# Reading a Binder Interface: Mutations Against RelE

The target is the addiction module toxin RelE from *Bifidobacterium eulemuris*.

Target sequence: MVEVRFTPEFSADLARLSRWRVDYAREVRDVVADFLATDGCVPDSYGPHVLNKPGGCYNGCVEFHMGDDDVLVLYWRGRGFVRMVRICSHAELSACRFGVEWPRGDSANK

Starting binder sequence: GAEELIRKLREARKAGNIEEMVKAAEELKSYYERRGRLDEFPSFIASFLLEPDSKVTDEEFEAVLKVIQ

Structure prediction before any mutation:
């Protein structure tokens, strides 16, 4: 088992994600329980890679994504633990600016 | 103290009692707020909801998440 830790930013991100797409928030719960807490990593189907963009925020974190809806999850791999860092969009990560609400493509239209 | 509220929260999860989970979470939020530690509360709730051996239902997950929104 791998200890899993959570930042305040991740917790706020989880809340704002659930307001937009609660199914993605539930998948985060399942990914933590099924993969991160057991293996310290996620399957390749989530597209994991280490952030290393010059000038980028959160370099050193592992980024993985869910589905086609531009939902990125960032975690830090430590020795014997992982720390969940953020859930955000590509635009937010590129800008290093994170809003109070999920950055929408106006999915309220269905 | 916080330990008693945390115990109530975990007992409510074990019992599958959504109403008591939300009540205990709200009381714990107030406890953190009164002590100027409200910034620590979301991390505790995320940890609680995502504990690997916890068995919160989808409804419990959603209800408790609203407390940190």
């Amino acid at each position: 088992m791998v200890e899993v830790r959570f930042t305040p930013e991740f917790s706020a991100d989880l809340a704002r994600l659930s307001r937009w797409r609660v199914d993605y928030a539930r998948e985060v719960r399942d990914v933590v329980a099924d993969f991160l807490a057991t293996d310290g990593c996620v399957p390749d189907s989530y597209g994991p890679h280490v952030l290393n963009k010059p000038g980028g925020c959160y370099n050193g974190c592992v980024e993985f994504h869910m589905g086609d809806d531009d939902v990125l999850v960032l975690y830090w791999r430590g020795r014997g633990f992982v720390r969940m860092v953020r859930i955000c969009s590509h635009a937010e990560l590129s800008a290093c600016r994170f809003g109070v609400e999920w950055p929408r493509g106006d999915s309220a239209n269905k | 103290g916080a330990e008693e509220l945390i115990r109530k929260l975990r007992e409510a999860r074990k019992a599958g009692n959504i109403e008591e989970m939300v009540k205990a979470a709200e009381e714990l939020k107030s406890y953190y707020e009164r002590r100027g530690r409200l910034d620590e509360f979301p991390s505790f709730i995320a940890s609680f909801l995502l504990e690997p051996d916890s068995k919160v239902t989808d409804e419990e997950f959603e209800a408790v998440l609203k407390v940190i929104q």

Every structure and every binding effect described here is computed, not measured in a laboratory.

## 1. T57Y and L65N

The first mutant changes two binder residues at once: Thr57, in the loop before the fourth helix, becomes tyrosine, and Leu65, on the fourth helix, becomes asparagine. The mutant is a far poorer predicted binder than the starting design, which remains the baseline. In that baseline, Thr57 only grazes the target's Arg29, while Leu65 rests against the target's Leu14. The model gives no reliable placement for the mutant, so its new contacts cannot be read. A likely contributor is the polar amide of Asn65, which suits a leucine neighbor poorly, but the two mutations are not separated.

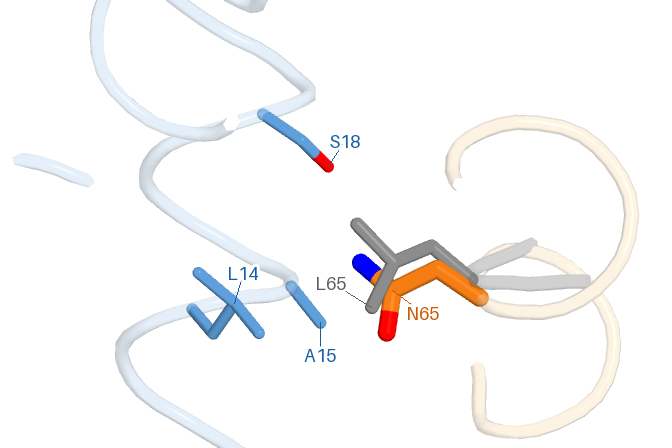
Close-up of L65N, with the old side chain in gray, the new one in orange and the target's Leu14, Ala15 and Ser18 in blue; the mutant is laid onto the earlier design's pose. The close-ups each come from a single predicted structure, whose polar contacts are dashed; the description keeps to bonds found in a majority of the models.

## 2. L50M

Leu50 sits on the binder's third helix, and here it becomes methionine. The mutation is predicted to strengthen binding, and L50M becomes the new baseline. Before the change, Leu50 lies against the target's Phe6, Arg29 and Val32; afterwards, Met50 touches the same three residues. The contact list therefore does not explain the gain. One possibility is that methionine, which is unbranched and flexible, fills the same nonpolar space more comfortably.

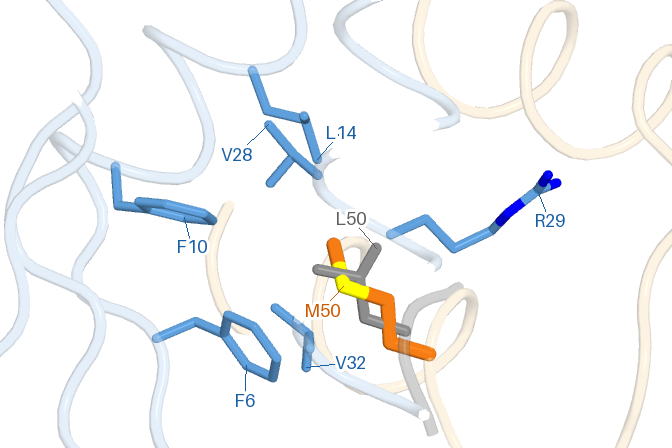
Close-up of L50M, with the target's Phe6, Phe10, Leu14, Val28, Arg29 and Val32.

## 3. D39N

Asp39, near the start of the third helix, becomes asparagine, which removes a negative charge while keeping a similar size. In silico, the mutant performs about the same as the baseline, which stays in place. Asp39 has only a marginal contact with the target's Pro8, and Asn39 has the same. With so little contact on either side of the change, a neutral result is unsurprising: proline offers no charge for the aspartate to pair with.

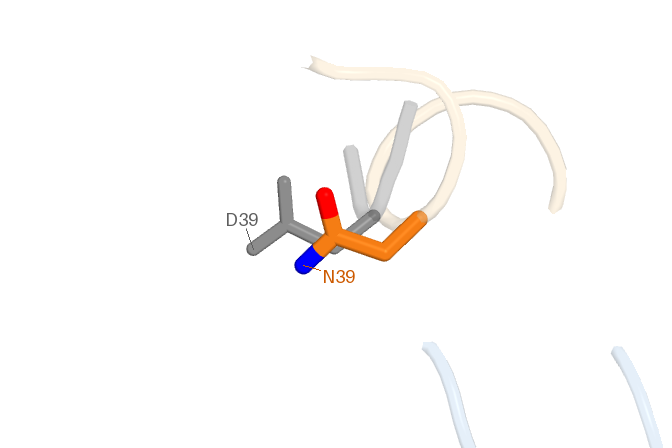
Close-up of D39N, where no target residue is close enough to be drawn.

## 4. D39N and E62D

This mutant again changes Asp39 to asparagine, and adds a second mutation on the fourth helix, Glu62 to aspartate. Predicted affinity increases, and the double mutant becomes the baseline. Asn39 still has only its marginal contact with the target's Pro8. At position 62, glutamate touches the target's Val22 and forms a salt bridge with Arg26; aspartate keeps the salt bridge but gives up Val22. Elsewhere, the binder's Ser43 now reaches Phe6, Met50 reaches Leu14, and Pro52 reaches Ala37.

Since D39N alone is neutral on this same baseline, E62D probably matters here, either by itself or in combination. The shorter acid may pair with Arg26 without crowding Val22.

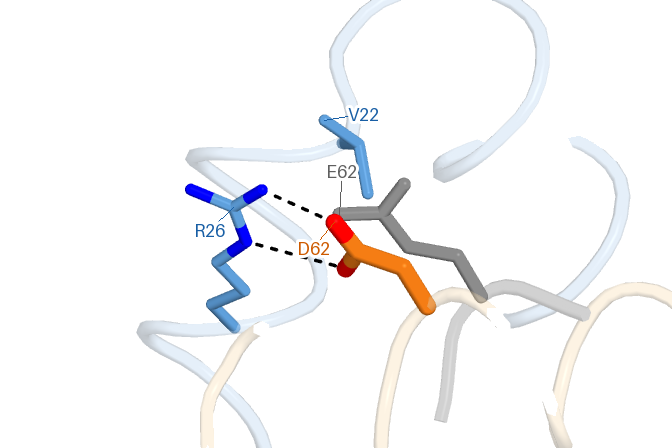
Close-up of E62D, with the target's Val22 and Arg26.

## 5. L49P

Leu49, in the middle of the third helix, becomes proline. The predicted effect is strongly negative, and the baseline is unchanged. Direct contact cannot be the main story, because both Leu49 and Pro49 have only a slight contact with the target's Arg29. The losses appear at neighboring positions instead: Ser43 no longer touches Phe6, Met50 no longer touches Leu14, and Pro52 no longer touches Ala37. A new hydrogen bond from the backbone of Thr57 to Arg29 does not compensate. Proline lacks the backbone N–H that helices use for their internal hydrogen bonds, so it probably disturbs the helix that presents these residues.

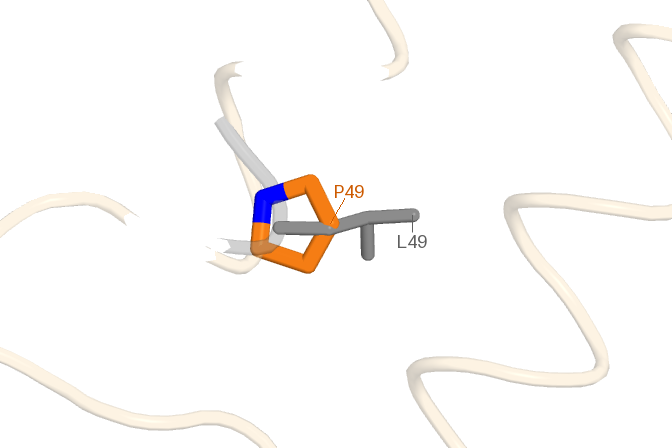
Close-up of L49P, where no target residue is close enough to be drawn.

## 6. S47T and P52T

Two threonines enter together: one replaces Ser47 on the third helix, the other replaces Pro52 in the loop that follows it. The mutant underperforms the baseline in silico, so neither mutation is carried forward. Ser47 sits against the target's Phe6, a contact that becomes marginal with Thr47. Pro52 touches Met1, Ala33 and Ala37; Thr52 keeps the two alanines but loses Met1.

There are wider shifts too. Ser43 loses its hydrogen bond to the backbone of Phe6, and Ala46 moves from Phe6 to Ser11. Met50 gains Val28 and Lys55 gains Arg29, yet the prediction still falls. Threonine is more polar than proline, which may suit Met1 and the alanines less well, but the pair cannot be untangled.

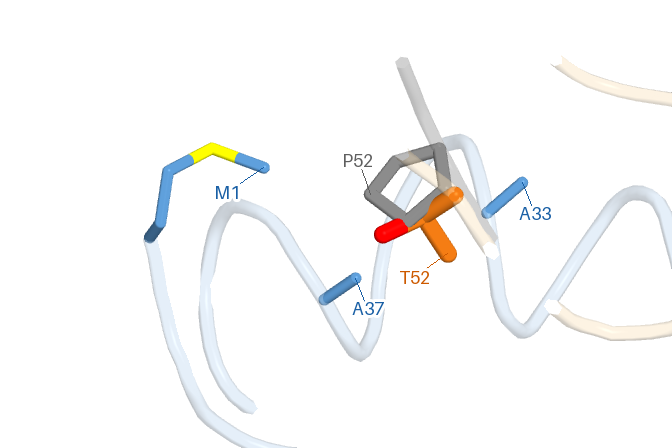
Close-up of P52T, with the target's Met1, Ala33 and Ala37.

## 7. D58T

Asp58, at the beginning of the fourth helix, becomes threonine. This is a far poorer predicted binder, and the baseline holds. Asp58 touches the target's Arg26 and forms salt bridges with both Arg26 and Arg29. Thr58 still touches Arg26, but both salt bridges are gone. The natural inference is that charge matters here: threonine is polar but neutral, so it cannot replace an acid facing two positively charged arginines.

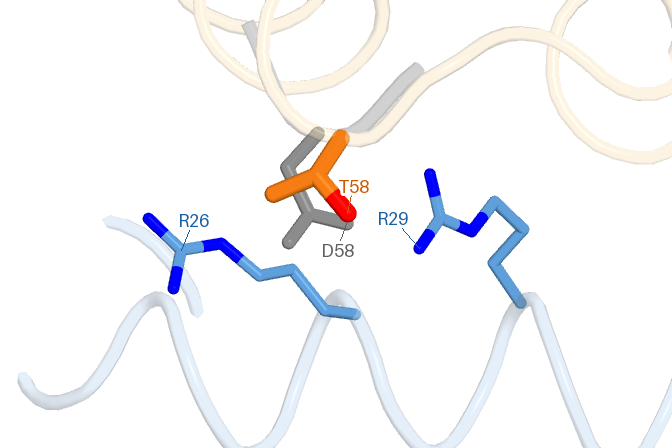
Close-up of D58T, with the target's Arg26 and Arg29.

## 8. M50V and F61N

This mutant shortens Met50 to valine on the third helix and replaces Phe61 with asparagine on the fourth. It is predicted to weaken binding severely, leaving the baseline as it was. Met50 lies among the target's Phe6, Leu14, Arg29 and Val32, while Phe61 covers Ala25, Arg26 and Arg29. The mutant has no dependable modelled pose, so what replaces those contacts is unknown. Both mutations remove side-chain bulk, and F61N also swaps an aromatic ring for a polar amide; either or both could be responsible.

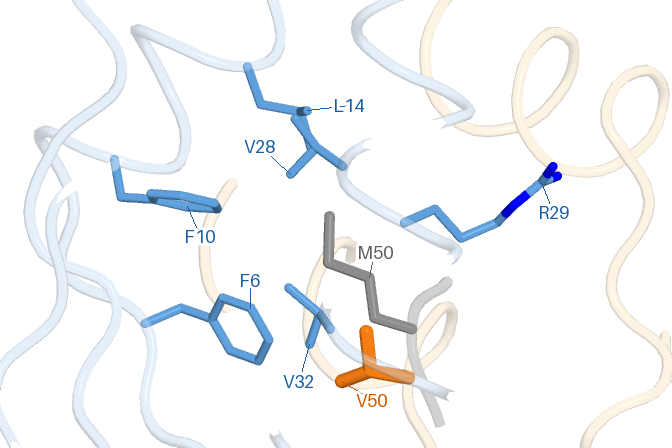
Close-up of M50V, laid onto the earlier design's pose, with the target's Phe6, Phe10, Leu14, Val28, Arg29 and Val32.

## 9. D58G and D62L

Both mutations fall on the fourth helix: Asp58 becomes glycine and Asp62 becomes leucine. Predicted affinity decreases sharply, and the baseline stays. Asp58 forms salt bridges with the target's Arg26 and Arg29, and Asp62 forms another with Arg26. Neither replacement carries a charge, so none of these salt bridges can be rebuilt at the mutated positions. That loss is a plausible cause, although the model offers no trustworthy pose to confirm it, and the two contributions remain mixed.

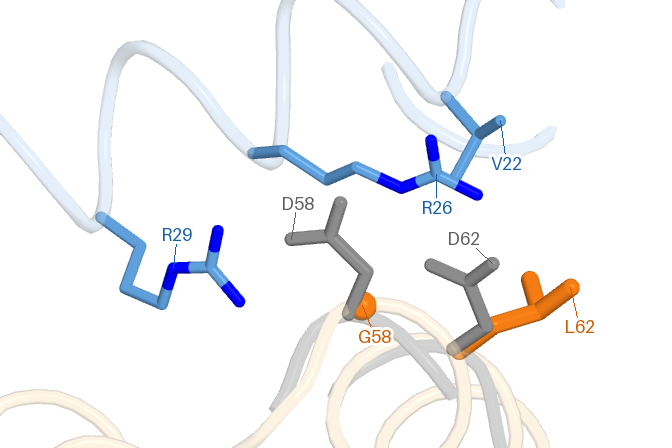
Close-up of D58G and D62L, laid onto the earlier design's pose, with the target's Val22, Arg26 and Arg29.

## 10. D58P

Asp58 changes once more, this time alone and to proline. In silico, the mutant falls far behind the baseline, which does not move. The original aspartate has the same role as before, touching the target's Arg26 and pairing with both Arg26 and Arg29. The mutant's own pose is too uncertain to interpret. Proline, like threonine and glycine, has no negative charge to offer the arginines, and this shared deficiency fits all three poor predictions at position 58.

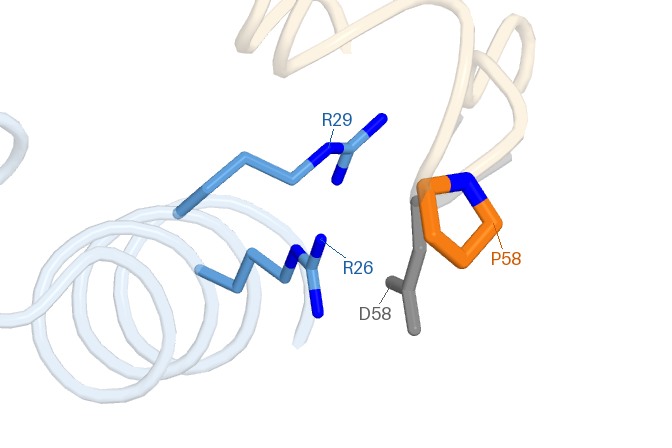
Close-up of D58P, with the target's Arg26 and Arg29.

## 11. P42K

Pro42, on the third helix, becomes lysine. The mutant is a better predicted binder and becomes the new baseline. Pro42 has only a slight contact with the target's Ser11. Lys42 lies against Pro8 and makes a hydrogen bond to Ser11 through its own backbone. Nearby, Asn39 now touches Pro8 and Met50 touches Phe10, while Ser43 loses its contact with Phe6. A likely reason for the gain is reach: lysine's long, flexible chain can cover Pro8 where the compact proline does not.

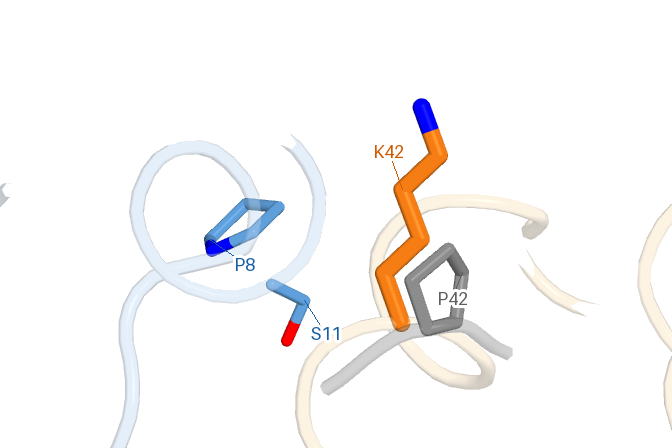
Close-up of P42K, with the target's Pro8 and Ser11.

## 12. K42E and L65F

Here the new Lys42 becomes glutamate, and Leu65 on the fourth helix becomes phenylalanine. The pair is predicted to weaken binding greatly, so the baseline keeps both original residues. Lys42 gives up its contact with the target's Pro8 and its backbone hydrogen bond to Ser11; Glu42 forms a salt bridge with Arg19 instead. Phe65 keeps Leu14 and adds Ser18.

Other contacts change as well. Asn39 leaves Pro8, Ser43 loses its hydrogen bond to the backbone of Phe6, and Ala46 trades Phe6 for Ser11, while Met50 gains Val28 and Lys55 gains Arg29. These mixed changes do not explain so large a drop, nor do they show which mutation is to blame.

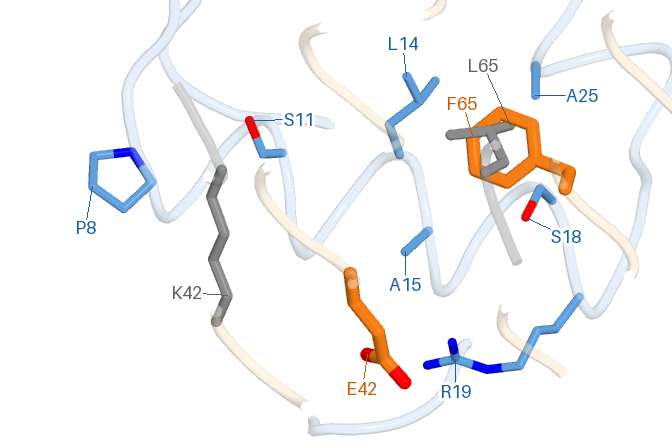
Close-up of L65F and K42E, with the target's Pro8, Ser11, Leu14, Ala15, Ser18, Arg19 and Ala25.

## 13. P52L and F61H

Pro52, in the loop after the third helix, becomes leucine, and Phe61, on the fourth helix, becomes histidine. The predicted effect is strongly negative, and the baseline remains. Pro52 sits against the target's Ala33 and Ala37, while Phe61 covers Ala25, Arg26 and Arg29. No firm pose emerges for the mutant, so its replacement contacts are unknown. Histidine is aromatic but smaller and more polar than phenylalanine, which may make it a weaker cover for this patch; the share due to P52L cannot be judged.

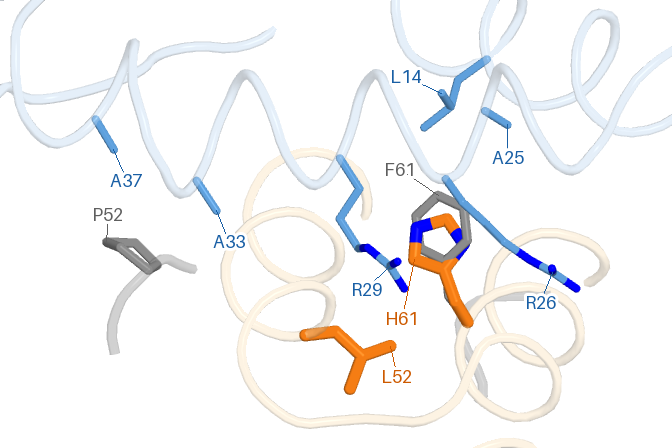
Close-up of F61H and P52L, laid onto the earlier design's pose, with the target's Leu14, Ala25, Arg26, Arg29, Ala33 and Ala37.

## 14. D62V

Asp62, on the fourth helix, becomes valine, with no other mutation. The mutant underperforms the baseline in silico and is set aside. Asp62 forms a salt bridge with the target's Arg26; Val62 loses it and touches Val22 instead. Pro52 also loses its contacts with Ala33 and Ala37. The result suggests that an acid facing Arg26 is worth more here than a nonpolar contact with Val22.

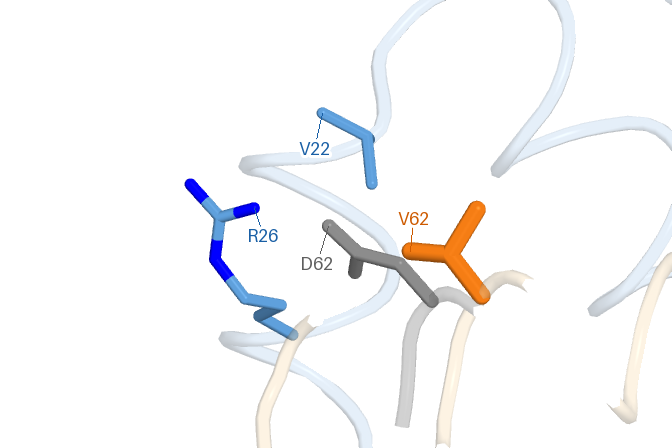
Close-up of D62V, with the target's Val22 and Arg26.

## 15. S43V and I68L

Ser43, on the third helix, becomes valine, and Ile68, near the end of the fourth, becomes leucine. Together they are predicted to strengthen binding, and the double mutant becomes the baseline. Ser43 makes a hydrogen bond to the backbone of the target's Phe6; Val43 gives that up and instead touches Phe6, Thr7 and Pro8. Ile68 touches Ala15, and Leu68 touches both Ser11 and Ala15. Met50 also gains Val28, Leu65 gains Ser18, and Gln69 gains a hydrogen bond to Ser18. Added nonpolar contact probably outweighs the lost hydrogen bond, though the two mutations are not tested apart.

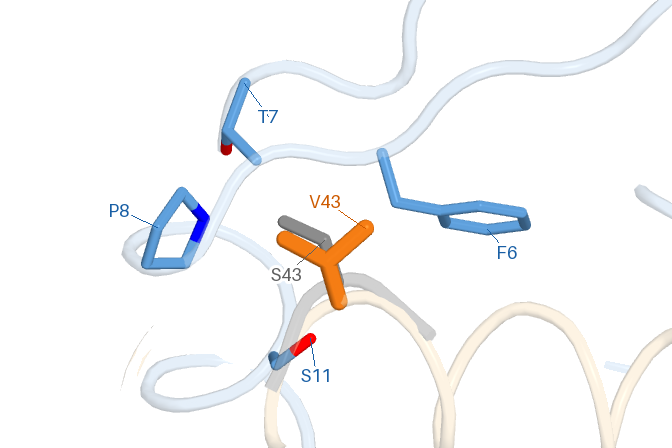
Close-up of S43V, with the target's Phe6, Thr7, Pro8 and Ser11.

## 16. M50E

Met50, on the third helix, becomes glutamate. This is a far poorer predicted binder, and the baseline is kept. Met50 touches the target's Phe6, Phe10, Leu14, Val28, Arg29 and Val32, all but one of them nonpolar. The mutant has no pose firm enough to show where Glu50 goes. Placing a negative charge in such surroundings is probably costly, even with Arg29 close by.

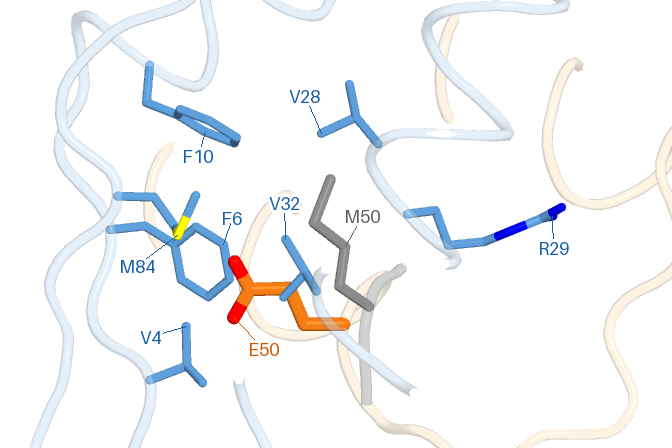
Close-up of M50E, laid onto the earlier design's pose, with the target's Val4, Phe6, Phe10, Val28, Arg29, Val32 and Met84.

## The final design

The best design is the S43V and I68L mutant, which also carries L50M, D39N, E62D and P42K. It is a far better predicted binder than the starting design, and its modelled interface is confident.

Final binder sequence: GAEELIRKLREARKAGNIEEMVKAAEELKSYYERRGRLNEFKVFIASFLMEPDSKVTDEEFDAVLKVLQ

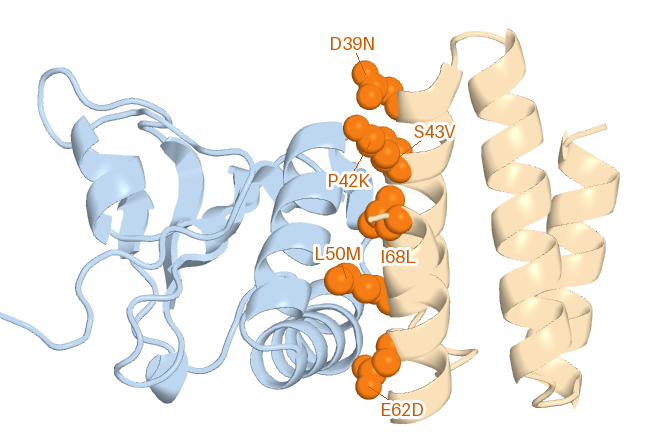
The whole final complex, with the target in pale blue, the binder in pale orange and the side chains that differ from the start shown as orange spheres.

## What this target wants from a binder

The predictions favor a binder that pairs a nonpolar third helix with a fourth helix carrying well-placed acids. At the center is position 50, which meets the target's Phe6, Phe10, Leu14, Val28, Arg29 and Val32. A long, flexible, nonpolar side chain is favored there: methionine is predicted to beat leucine, and glutamate fares very badly. Valine also appears in a poor mutant, but alongside F61N.

On the fourth helix, the predictions favor acids facing the target's arginines. Aspartate at 58 has the clearest support, since threonine and proline each fail badly alone, and glycine fails in a pair. At 62, an acid that pairs with Arg26 is favored over valine; aspartate seems preferable to glutamate, though that comparison comes from a double mutant. Phenylalanine at 61 and leucine at 65 are the safer choices, but their replacements were only ever tested in pairs.

Near Pro8, lysine at 42 is favored over proline, and valine at 43 looks helpful, as does leucine at 68, with the credit for those last two shared. Position 39 tolerates either aspartate or asparagine. Proline at 52 has support only from paired mutations.

What the predictions advise against is neutralizing Asp58, putting a charge at position 50, or placing proline within the third helix at position 49. That last case carries a general lesson: a residue with little target contact can still matter, because it helps hold the others in place.